# Designing a nanobody against rice germin-like protein 9-3

The surface this nanobody comes to cover is a patch of strands, loops and a short helical stretch on germin-like protein 9-3 from Oryza sativa subsp. japonica.

Target: GDPDILTDYVIPAGSNAENITGDFFTFTGFRNPLSMNMSMPMPNANFTVTKATMAEFPALNGQSVSYAVLMYPPATLNPPHTHPRSAELLLLVDGALSVGFVDTTNKLYTQDLAAGDMFVFPKGMVHFQFNSGNQPAMALSAFGSAAAGLVSVPVTVFGTNIDDAVLAKSFKTDVPTIQKLKAGLTPPKKA

Starting nanobody: QVQLQESGGGLVQPGGSLRLSCAASGFTFTGYSDNWVRQAPEKGLEWVSAILELLGLTYYKDSVKGRFTVSRDNAKNTLYLQMNSLKPEDAAQYYCAKRVSTRGDAIAYRGQGTQVTVSS

This is the structural model for those sequences.
């Protein structure tokens, strides 16, 4: 969990405590992502995450909880990643989803979820979710931190300035192969 | 056999009300979404409203918010759309669509629809 605080809640710097109302403890940012329709035919859309961490919802500071809404259009995935400061408890709200994580013994655990199922991703473990079907899926994830963090495996390994030779040795391959992977993870140039 | 049967459509004057029903049979799973979609002549399918069974969350297209109410009767396995303050632009064939979730797969079903006509 987050470090213990000695007050009931943390007031942002520069804020007046006498002006704190129920609005400070309210987050309305899930209204839009939860309004995403389940239309027929299926819309073309990318995997998206709408977060309610302490960055979006300052009242969470020090409270050791947060939520995210995850939207998985058909044939989309949340690629391998970690949450270094928290476990994640995913509730599948609608649709179907395949999930998994790898533990510190390199054992892979997977499951196919139906709506109503929950799956726990232990703290810091590399994990992923994939919607292989032709219907959209929606999940609500709870975290045991107001700021669980995110480390994307593809982006951090290939989308940063780690030396090609280091990666080539690490993956037991050649520099041109590493350069292809890096190029595929570089955002397109603006038009 | 999975079947959806819409009913309750008809002819109504502007400002009038209709209540659509969608009776569902052959479903053995819970925890899926229920949707109303509509199609006007020479238009594509347009999503109108949804209710998510797991959390009971309801959703509405902006143009129908405050006028339409989606609900379910779990005992009858029936989905409803209460349409108030109907406008000519609401005239369409209305379909219910249900997504049934299984482990690793979700299947969408749609009925044959019911016609809503709004005329002065």

Residues are numbered sequentially along each chain, not by an antibody scheme. Every structure and binding effect here is a computed estimate, and none has been measured. Each design modifies the template, meaning the best design so far.

## 1. N35->L and R103->G

What is the verdict on N35->L in CDR1 and R103->G in CDR3, given a starting nanobody with no reliable pose on the target?

Unfavorable: predicted binding is weaker, and the template stays. This design has no reliable pose either, so contacts cannot explain the difference.

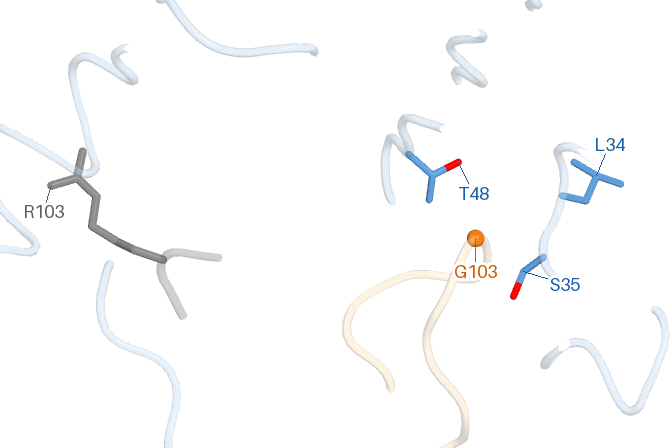
R103->G near target L34, S35 and T48 (blue), with the old side chain gray, the new one orange and the old binder overlaid on the new pose. Throughout, dashed lines are the polar contacts of just the one model drawn; the text goes by what most predictions agree on, which may be fewer bonds.

## 2. N35->Y and L54->T

With no trustworthy contacts for either old residue, do N35->Y in CDR1 and L54->T in CDR2 make binding tighter, looser or the same?

Tighter, by prediction, and this becomes the template. The nanobody now has a defined pose, in which T54 rests against target L91 and V93 and hydrogen-bonds to the V93 backbone. Threonine may suit this strand because it offers both a methyl group and a hydroxyl. Binder Y35 makes no consistent contact, but neither change can take sole credit.

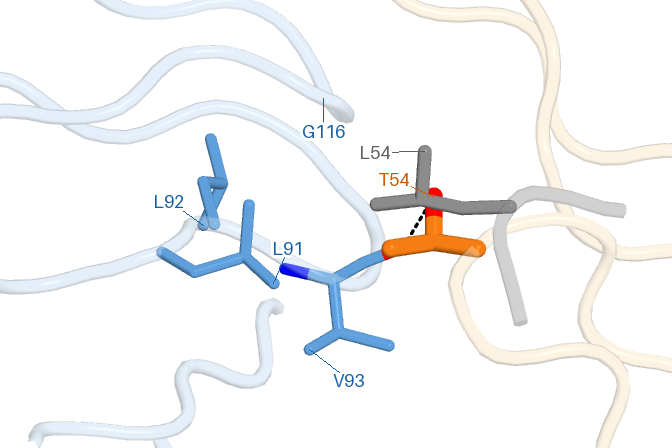
L54->T beside target L91, L92, V93 and G116.

## 3. R99->Y and T102->F

In CDR3, R99 forms a salt bridge with target D94, hydrogen-bonds to Q135 and the M38 backbone, and lies against Q135 and P136. Binder T102 grazes target A96, L113 and A114. What should R99->Y and T102->F do?

They are expected to diminish binding greatly and are dropped. The pose becomes uncertain, plausibly because tyrosine cannot supply the positive charge facing target D94.

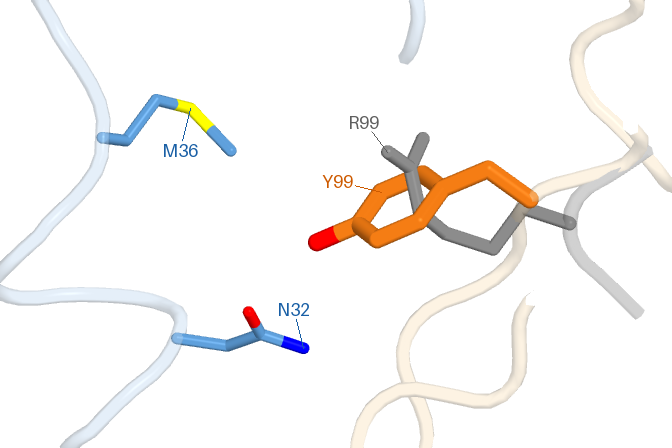
R99->Y near target N32 and M36, with the old binder overlaid on the new pose.

## 4. R99->K and A108->V

How do the CDR3 changes R99->K and A108->V fare, where R99 pairs with target D94 and A108 just reaches target Q135?

Indifferently: predicted binding hardly moves, so the template stays. K99 keeps the salt bridge and hydrogen-bonds to the target P136 backbone, while V108 rests on target Q135. Binder Y35 gains contacts with target M40 and D94, and binder W47 with target L34. Lysine seems an adequate substitute, though the added contacts bring no net benefit.

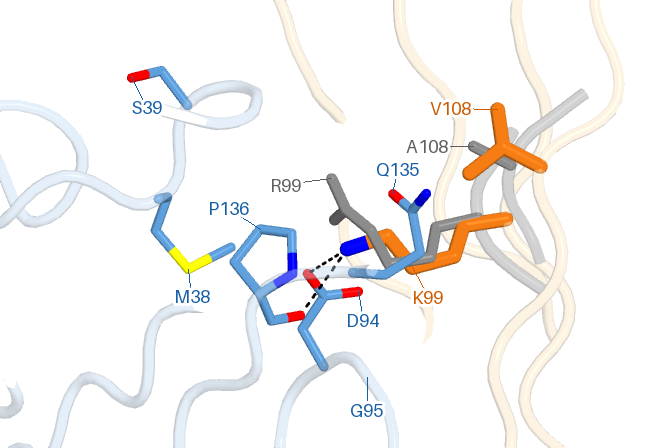
R99->K and A108->V with target M38, D94, Q135 and P136.

## 5. Y35->N and A108->V

Binder Y35 has no steady partner, and A108 brushes target Q135. Is binding tighter, looser or the same with Y35->N and A108->V?

Much looser in the prediction, with no dependable pose, and neither change is kept. Since design 4 tolerates V108, suspicion falls on losing Y35, whose ring may support the neighboring binder loops.

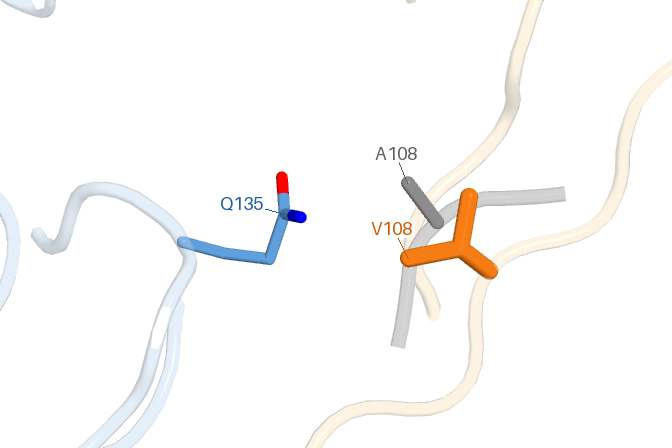
A108->V beside target Q135.

## 6. R103->N and I107->N

In CDR3, R103 hydrogen-bonds to target Q111, leans on D112 and forms a salt bridge with D117. Binder I107 skims target Q135. What is expected of R103->N and I107->N?

They are expected to weaken binding sharply and are discarded. No reliable pose remains. Losing arginine's contacts may matter, or replacing the hydrophobic isoleucine may unsettle the loop.

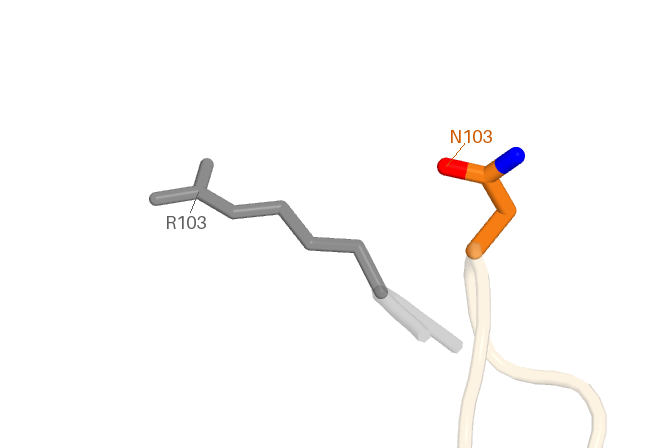
R103->N, with the old binder overlaid on the new pose and no target residue close enough to draw.

## 7. Y59->M and A106->W

Y59 in CDR2 lies against target L34 and S35, and A106 in CDR3 against target G95 and Q135. What is the verdict on Y59->M and A106->W?

Strongly unfavorable: predicted binding is far weaker, and the template stands. The pose is uncertain. Tryptophan may be too large for alanine's place, and methionine may cover the target helix less well than a flat ring.

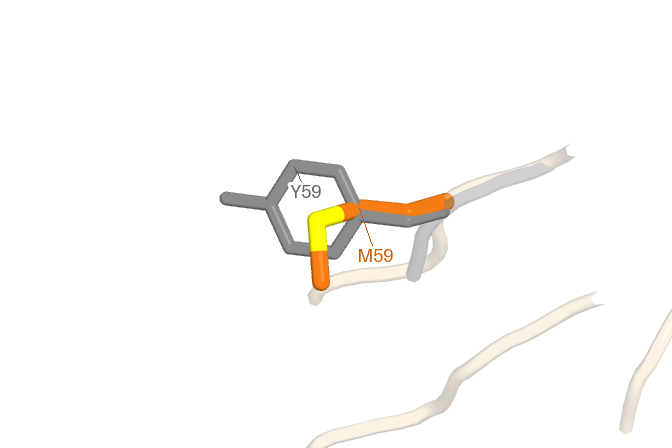
Y59->M, with the old binder overlaid on the new pose and no target residue within drawing range.

## 8. S101->V and G104->M

In CDR3, S101 hydrogen-bonds to the backbone of target G95 and A115, while G104 bonds backbone to backbone with target L113. Do S101->V and G104->M tighten binding, loosen it or leave it alone?

They loosen predicted binding greatly and are rejected. The nanobody has no settled position. Valine lacks serine's hydroxyl, and methionine may hinder a loop shape that glycine allows.

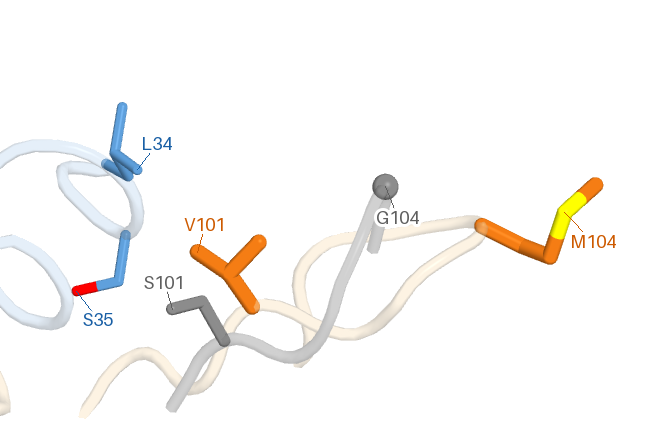
S101->V and G104->M near target L34 and S35, with the old binder overlaid on the new pose.

## 9. S33->V and R99->Y

S33 in CDR1 hydrogen-bonds to target D94, the salt-bridge partner of binder R99. What effect should S33->V and R99->Y have?

They are expected to diminish binding greatly, so the template holds. No credible pose emerges, perhaps because the target's carboxylate loses a hydroxyl donor and a countercharge together.

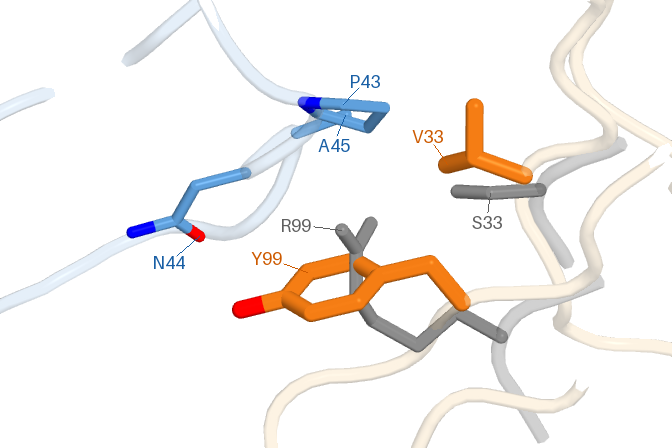
R99->Y and S33->V near target P43, N44 and A45, with the old binder overlaid on the new pose.

## 10. Y35->I and D105->W

Binder Y35 lacks a consistent contact, and D105 in CDR3 only grazes target A96. How do Y35->I and D105->W fare?

Very unfavorably: computed binding is far weaker, and both are dropped. The pose is unreliable, and the sparse old contacts explain little. As in design 5, losing tyrosine may matter, though tryptophan's bulk could also be responsible.

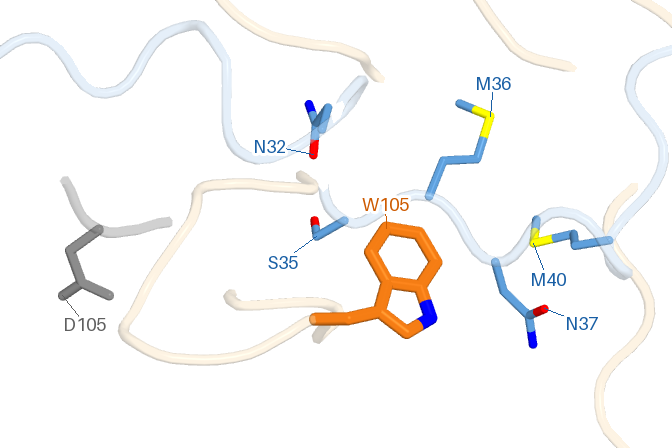
D105->W near target N32, S35, M36, N37 and M40, with the old binder overlaid on the new pose.

## 11. Y32->T and G104->E

Y32 in CDR1 has no steady partner, while binder G104 bonds to the target L113 backbone. Is binding tighter, looser or the same after Y32->T and G104->E?

Looser, by prediction, and the template remains. The pose is again doubtful. Together with design 8, this suggests that binder position 104 prefers glycine, although neither design isolates it.

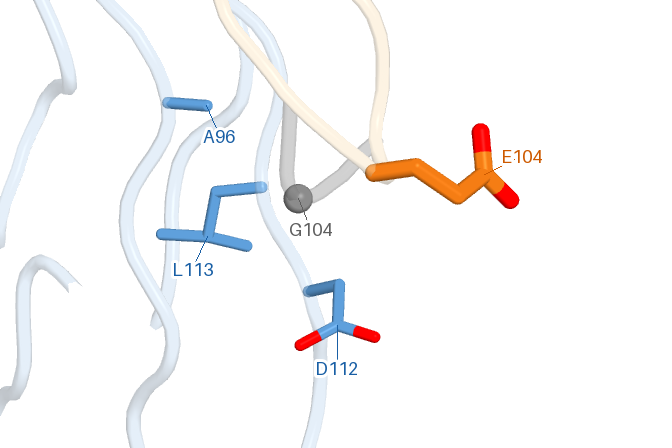
G104->E beside target A96, D112 and L113.

## 12. R99->K and R103->P

Binder R99 and R103 form salt bridges with target D94 and D117, respectively. What is expected of R99->K and R103->P?

They are expected to enhance binding, and this becomes the template. K99 retains its salt bridge and hydrogen-bonds to the target P136 backbone, while P103 sits against target D112 and A114. Binder Y35 gains a hydrogen bond to target D94, and binder S101 settles against target A115.

Because design 4 carries K99 without a gain, proline is the likelier contributor, perhaps by stiffening CDR3. The salt bridge to target D117 appears dispensable.

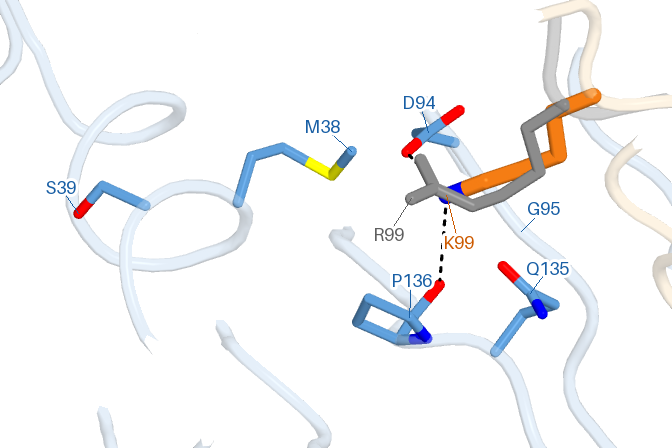
R99->K with target M38, D94, Q135 and P136.

## 13. F29->G and Y32->S

Neither F29 nor Y32 in CDR1 touches the target consistently. What is the verdict on F29->G and Y32->S?

Favorable: predicted binding is stronger, and both enter the template. S32 hydrogen-bonds to target D94 and the G95 backbone, while the contacts just gained by binder Y35 and S101 disappear. Serine probably places a hydroxyl where tyrosine is too long to fit. G29 has no steady contact but may help reshape the loop.

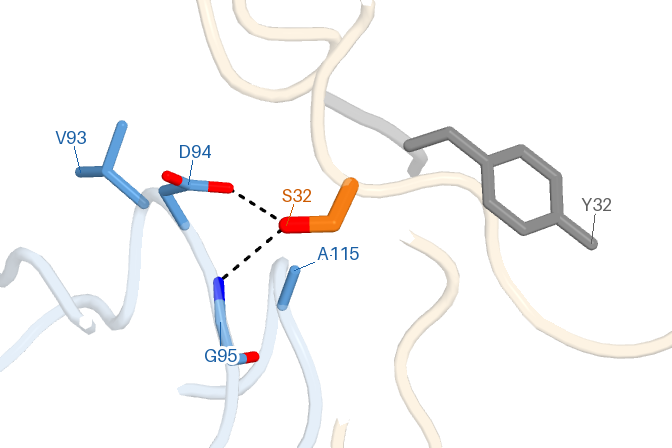
Y32->S near target V93, D94, G95 and A115, with the old binder overlaid on the new pose.

## 14. T30->S and S33->P

In CDR1, T30 brushes target A115, and S33 hydrogen-bonds to target D94. Do T30->S and S33->P leave binding tighter, looser or the same?

Far looser in the prediction, so neither is kept. Neither new residue holds a contact, binder S32 loses its hydrogen bonds, and T54 no longer rests on target L91. New contacts from binder Y35, L45 and W47 to target M40, S39 and L34, respectively, do not compensate. Proline cannot donate a hydrogen bond and may distort CDR1.

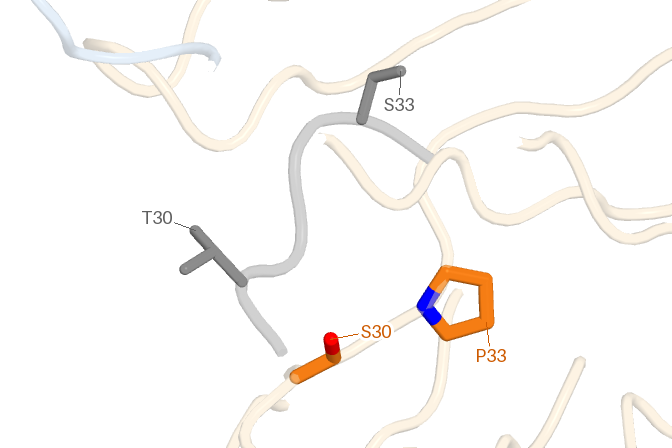
S33->P and T30->S, with the old binder overlaid on the new pose and no target residue close enough to draw.

## What does this target want from a binder?

Design 13 is the best overall and is predicted to bind far better than the start, with a confidently modelled interface. It carries F29->G, Y32->S, N35->Y, L54->T, R99->K and R103->P.

Final nanobody: QVQLQESGGGLVQPGGSLRLSCAASGFTGTGSSDYWVRQAPEKGLEWVSAILETLGLTYYKDSVKGRFTVSRDNAKNTLYLQMNSLKPEDAAQYYCAKKVSTPGDAIAYRGQGTQVTVSS

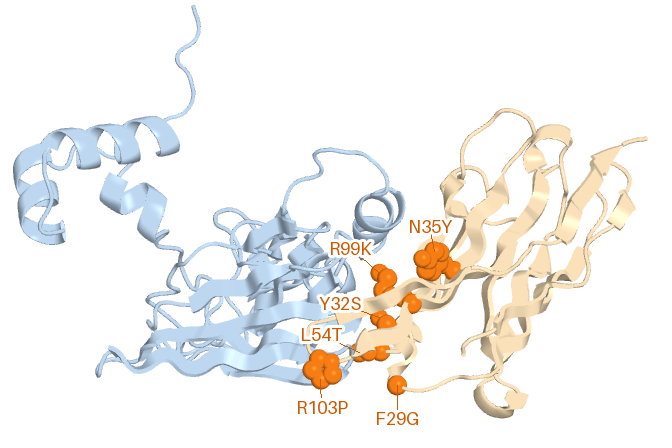
The final complex, with the target pale blue, the binder pale orange and side chains that differ from the start as orange spheres.

The predictions favor surrounding target D94 with small hydroxyl donors at binder positions 32 and 33 and a positive charge at 99. They also favor hydrogen bonds to the target backbone from T54, S101 and G104. Binder L52, T54 and L55 cover the hydrophobic patch of target L91, V93 and M138, while binder W47 and Y59 meet the helix. Compact residues suit CDR3, with proline at 103 and alanine at 106, and tyrosine at 35 seems worth keeping despite having no steady contact.

The predictions disfavor removing the partners of target D94 or putting bulky side chains at binder positions 102 and 104 to 106. Since all changes come in pairs, each preference at a single position remains an inference.